Fitting a nanobody to an acidic, partly greasy face of EndoA

The target here is EndoA, an endoribonuclease from an unclassified Clostridium. Its binding site poses a mixed chemical problem. Much of it is helix, where acidic side chains such as D101, E108 and E115 sit among greasy ones such as L104, I107 and L114. Beside the helices lies a strand edge with I33, S34 and N35, and nearby loops add I8 and N37. A binder therefore has to satisfy negative charge, cover oily patches and meet polar groups, all within one surface.

Target sequence: MKKEKYEIGDIVFVSKYKYENGEDGNNHLFVIISNDNEYIPIEYFGMIVSSQIKKAKYKSNVKIIKNNENGLHQDSIVKCDYIYKFPSKNIVMKIGRVDIDDYLKFIEIYNKFLEKVNEKITEKINL

The binder is a nanobody, a single antibody domain that reaches its target mainly through three loops, CDR1, CDR2 and CDR3. Residues are numbered sequentially along the chain, not by an antibody scheme.

Starting binder sequence: QVQLQESGGGLVQAGGSLRLSCAASGRTLAIFTVGWFRQAPGKEREFVAAIRRISGSTKYVDSVKGRFTISRDNSKNTVYLEMNSLKPEDTAVYYCGASIGVSFGGRSLSKYNYWGQGTQVTVSS

Both the structures and the outcomes described here come from computer prediction; none was measured in a laboratory.

In the starting model, CDR1 lies against the target's helices, with R27 facing D101 and E108. CDR2 offers R53 to the target's Y103 and I54 to its N111. CDR3 places I100 against I8 and V102 against S34. Each variant below changes the best design so far, and a replacement is kept only if the prediction improves.

The first variant is G101Q, in CDR3. In the G101Q variant, the binder's predicted hold on the target is far weaker, so G101 stays. G101 only grazes the target's I8, and with glutamine the model no longer settles on a trustworthy placement. Glutamine adds bulk where glycine has no side chain, which may not fit this pose.

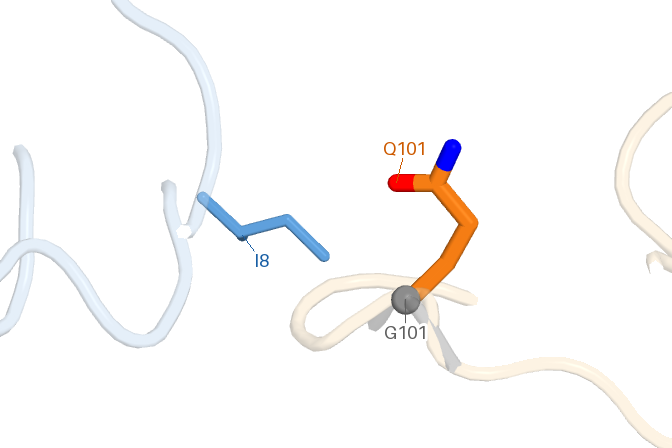
G101Q laid onto the earlier design's pose, with the old side chain gray, the new one orange and the target's I8 blue. The close-ups each come from a single predicted structure, whose polar contacts are dashed; the text follows the consensus of the predictions, so the two can differ.

Next comes R27S, in CDR1. Note re R27S: it is predicted to weaken affinity for the target by a large margin, and R27 is retained. R27 forms salt bridges with the target's D101 and E108, hydrogen-bonds to the backbone of D101 and rests against L104. Serine has neither the charge nor the length to replace all this, a likely reason that the modelled placement becomes unreliable.

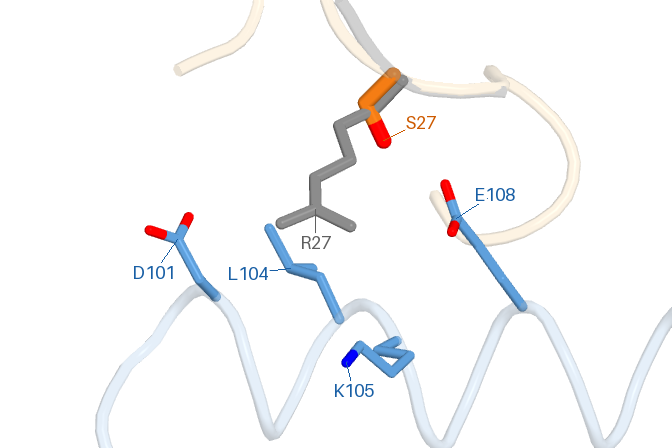
R27S laid onto the earlier design's pose, near the target's D101, L104, K105 and E108.

The I31L variant makes a subtle swap in CDR1. One would expect it, compared with the best design so far, to bind the target much more weakly, so I31 remains. I31 covers the target's L104, I107 and E108. Leucine is just as greasy and about the same size, so simple chemistry does not explain the loss; the prediction offers no dependable new contacts to consult.

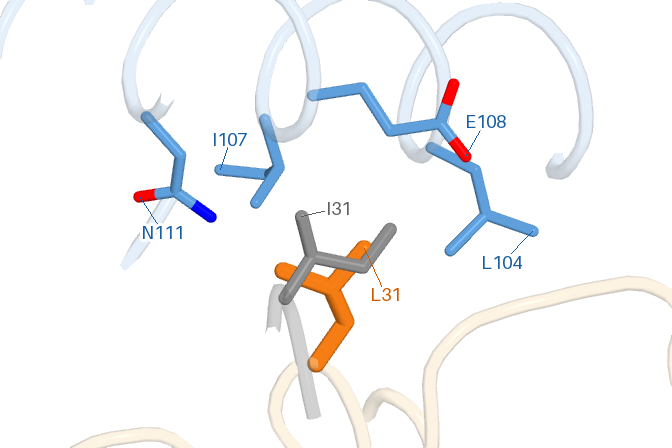
I31L beside the target's L104, I107, E108 and N111.

S103F moves back to CDR3. If we introduce S103F, what we will see, according to the model, is far looser binding, and S103 is kept. The serine only brushes the target's N37. Phenylalanine puts a large, oily ring near that polar residue, a plausible mismatch, though the uncertain placement hides the details.

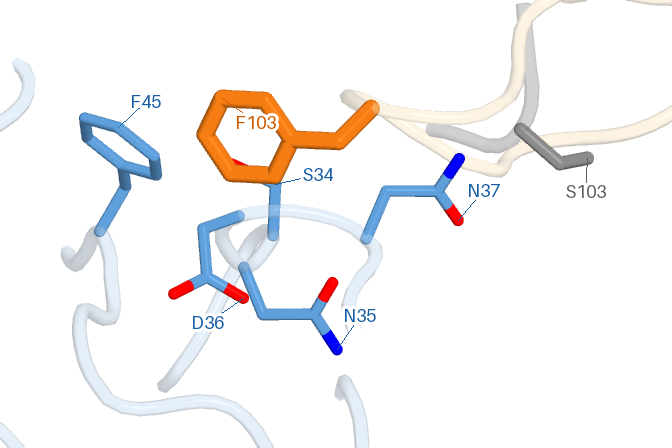
S103F laid onto the earlier design's pose, with the target's S34, N35, D36, N37 and F45.

K111S lies at the far end of CDR3. In the K111S variant, the binder's computed hold on the target is far weaker, and K111 stays. In the best design so far, K111 has no steady contact with the target, so the contacts do not explain why its removal costs so much. The variant's own pose is too uncertain to help.

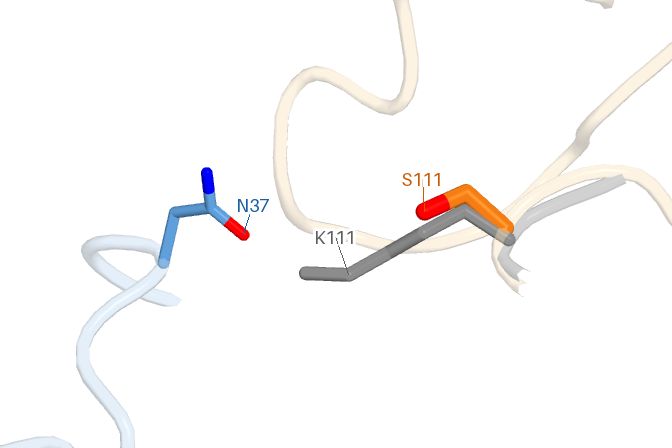
K111S laid onto the earlier design's pose, near the target's N37.

R27M returns to the CDR1 arginine. Note re R27M: it is expected to weaken affinity for the target severely, so R27 is retained. Methionine is a long, greasy side chain that could in principle still cover L104, but it carries no charge for D101 or E108. That missing charge probably matters, as the model again loses a reliable placement.

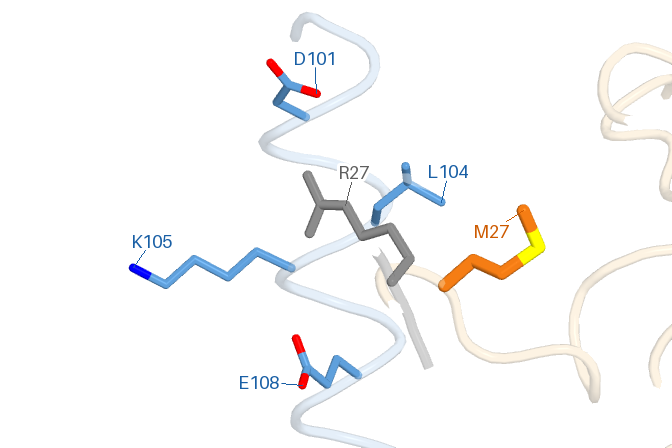
R27M beside the target's D101, L104, K105 and E108.

A30F is another CDR1 replacement. One would expect the A30F variant, compared with the best design so far, to bind the target much more weakly in the model, so A30 remains. The small alanine makes only slight contact with the target's N111. A bulky aromatic ring may be too large for this spot, but no firm contacts emerge to test that idea.

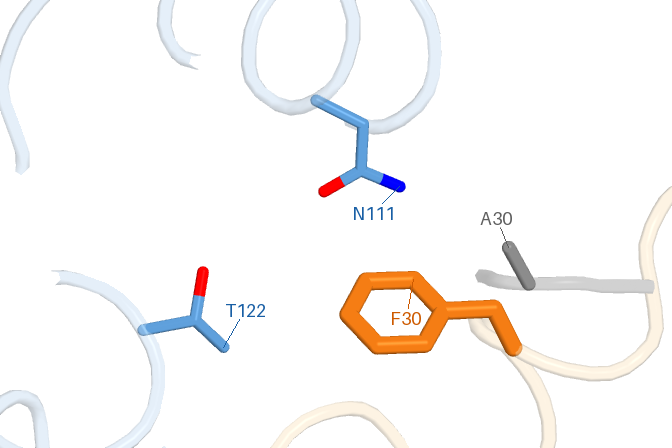
A30F near the target's N111 and T122.

R53Y alters CDR2. If we introduce R53Y, what we will see is much looser predicted binding, and R53 stays in place. R53 hydrogen-bonds to the target's Y103. Tyrosine is polar at its tip but lacks arginine's positive charge and flexible length, which may be why it does not serve as a substitute here.

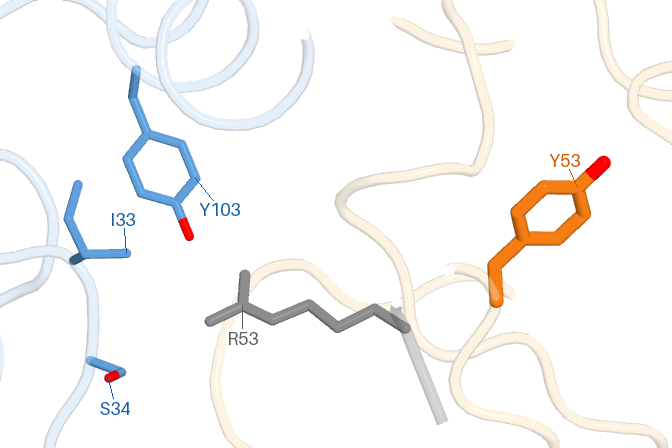
R53Y laid onto the earlier design's pose, with the target's I33, S34 and Y103.

R27K keeps a positive charge at position 27. In the R27K variant, the binder's modelled hold on the target is nonetheless far weaker, and the arginine is kept. Lysine could in principle pair with D101 or E108, but the placement is no longer dependable. Charge alone appears not to be enough; arginine's broader charged group may suit two acids better.

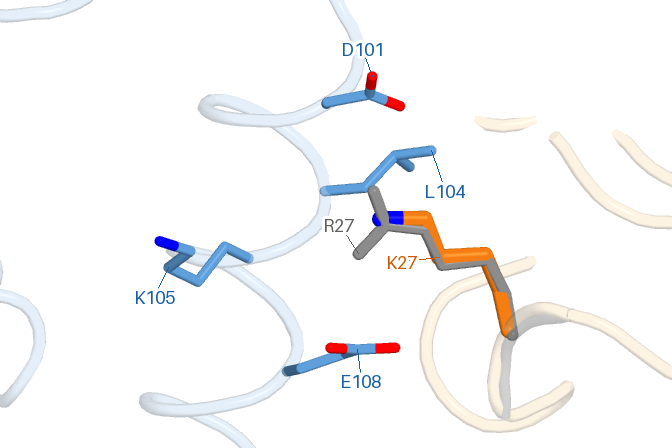
R27K laid onto the earlier design's pose, near the target's D101, L104, K105 and E108.

T28L sits next door in CDR1. Note re T28L: it is predicted to weaken affinity for the target greatly, so T28 is retained. The threonine rests against the target's E108. Leucine removes its polar group and sets an oily side chain beside an acid, a probable mismatch, although the model shows no trustworthy replacement contact.

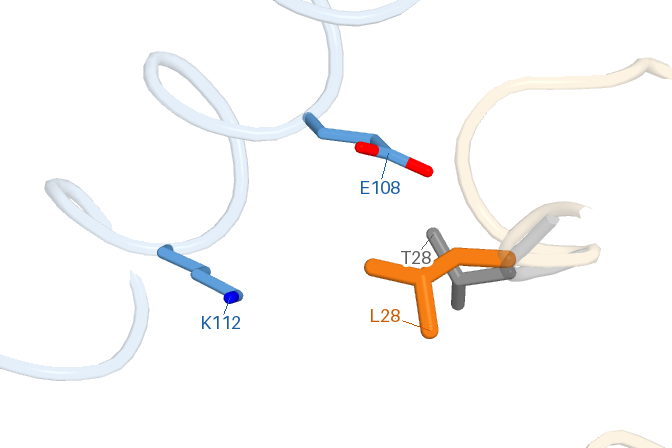
T28L laid onto the earlier design's pose, with the target's E108 and K112.

L29S is one position further along. One would expect the L29S variant, compared with the best design so far, to bind the target far more tightly by prediction, and it becomes the new best design. L29 had no steady contact with the target. S29 rests against E108, and its backbone hydrogen-bonds to N111. The binder also shifts: A30 now covers the target's L104 and I107, and I31 gains a backbone hydrogen bond to N111, while I31 and F32 give up their contacts with L104, and I31 its contact with E108. A small, polar side chain probably suits this acidic neighborhood better than leucine.

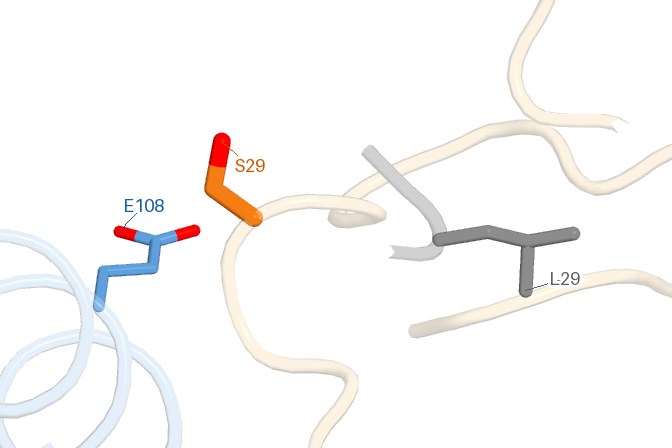
L29S beside the target's E108, with the old binder laid onto the new pose.

G101Q is now tried again, this time with S29 in place. If we introduce G101Q, what we will see is tighter predicted binding, a plain gain, and Q101 is carried forward. In the shifted pose, G101 only skims the target's I8, I33 and Y103, whereas Q101 settles firmly against I8. The longer side chain likely fills space that glycine leaves empty. The same replacement failed in the starting design, so its value seems to depend on the pose.

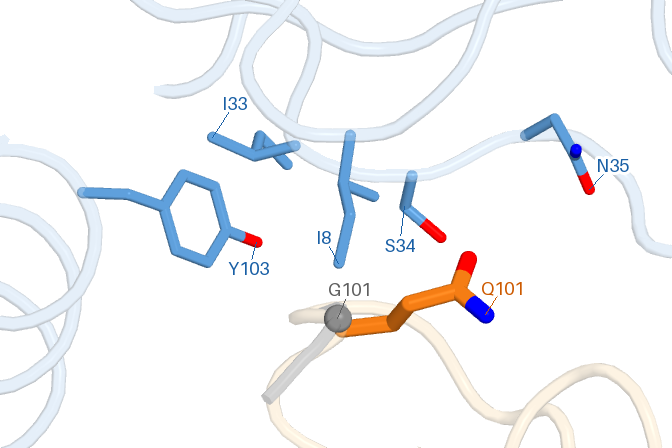
G101Q in the shifted pose, with the target's I8, I33, S34, N35 and Y103.

K111Q tests the end of CDR3 in this improved setting. In the K111Q variant, the binder's predicted hold on the target is about the same, so K111 is kept. The lysine now hydrogen-bonds to the target's N35 and lies against N37. Glutamine gives these up for a hydrogen bond to N37, and one polar arrangement seems to offset the other.

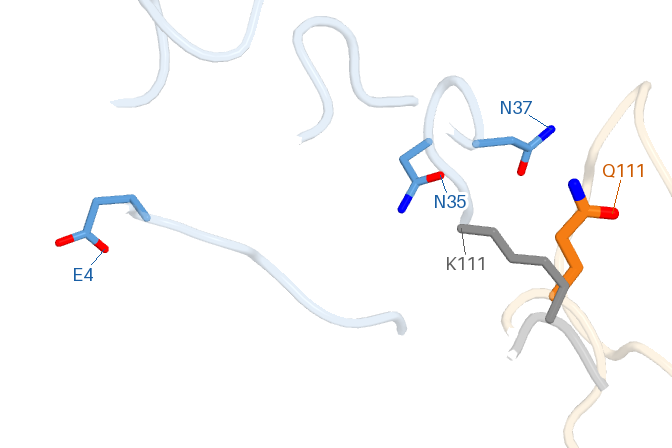
K111Q near the target's E4, N35 and N37.

R27K also gets a second test. Note re R27K: it is predicted to weaken affinity for the target, a plain loss this time, and R27 stays. The placement can now be read: lysine still rests against L104, but the salt bridges to D101 and E108 and the hydrogen bond to D101's backbone are gone. Keeping the charge without those contacts appears insufficient.

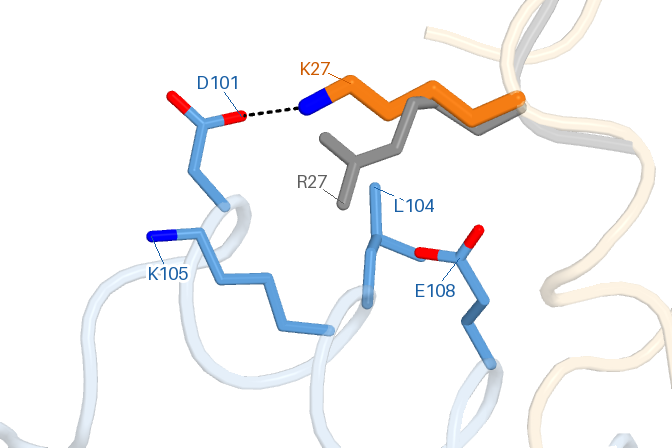
R27K in the improved design, with the target's D101, L104, K105 and E108.

S55Q turns to CDR2. One would expect the S55Q variant, compared with the best design so far, to bind the target more tightly in the model, a plain improvement that makes it the new best design. S55 hardly reaches the target's N118. Q55 lies against L114 and E119 and hydrogen-bonds to T122, consistent with a longer polar side chain reaching more of the helix. In CDR3, Q101 and S103 also gain hydrogen bonds to N37.

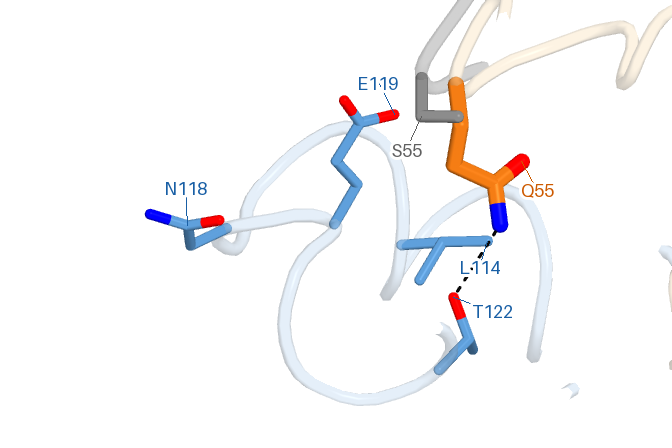
S55Q with the target's L114, N118, E119 and T122.

R52D reverses a charge in CDR2. If we introduce R52D, what we will see is far looser predicted binding, so R52 remains. The arginine forms a salt bridge with the target's E123 and hydrogen-bonds to the backbone of L127. Aspartate keeps neither contact, and its negative charge would probably be repelled by E123. R53 does gain a salt bridge with E115, but that does not make up the loss.

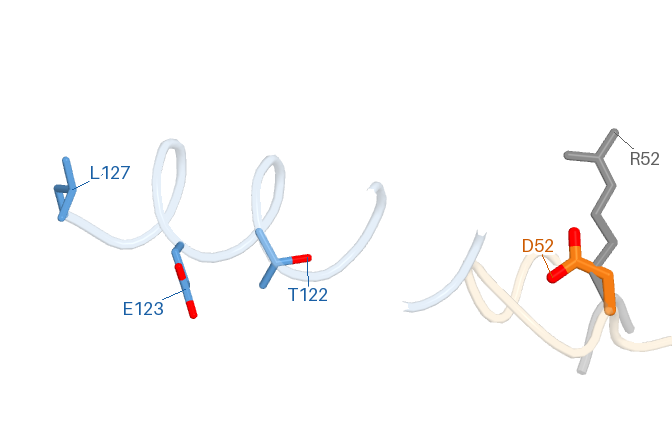
R52D near the target's T122, E123 and L127.

The overall best design is therefore the starting nanobody with L29S, G101Q and S55Q. It is predicted to bind far better than the start, with a confidently modelled interface.

Final binder sequence: QVQLQESGGGLVQAGGSLRLSCAASGRTSAIFTVGWFRQAPGKEREFVAAIRRIQGSTKYVDSVKGRFTISRDNSKNTVYLEMNSLKPEDTAVYYCGASIQVSFGGRSLSKYNYWGQGTQVTVSS

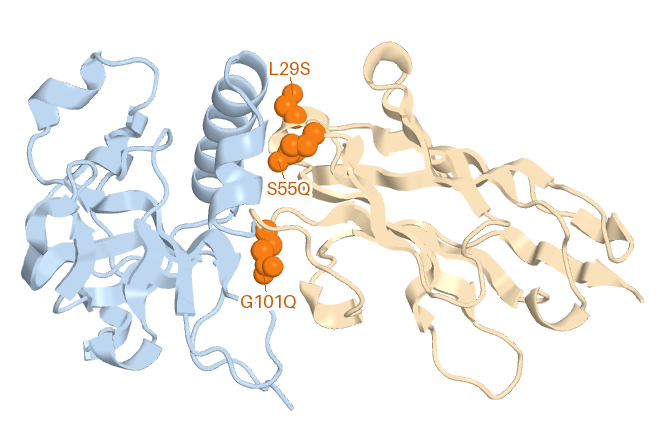
The whole final complex, with the target pale blue, the binder pale orange and the changed side chains as orange spheres.

For this target, the predictions favor positive charge placed precisely against the helix acids. Position 27 is best as arginine, facing D101 and E108; serine, methionine and lysine all lose ground. R52 belongs opposite E123, where a negative charge is to be avoided. Position 29 favors a small, polar residue near E108 over leucine, and position 55 favors a glutamine long enough to reach L114, E119 and T122.

Greasy contacts matter too. In the final model, A30 covers L104 and I107, I54 meets L114, and I100 and V102 fill the oily ground around I8, I33 and Y110. Near N37, polar side chains are the better choice: Q101 and S103 both hydrogen-bond there. K111 pairs with E4 in the final model, yet glutamine did about as well before S55Q arrived, so a polar side chain may suffice.

Some lessons stay tentative. The losses from I31L, S103F, A30F, R53Y and T28L were seen only in the starting pose, before L29S shifted the binder. G101Q reversed its outcome after that shift, so a replacement that fails in one pose may merit another test in a better one.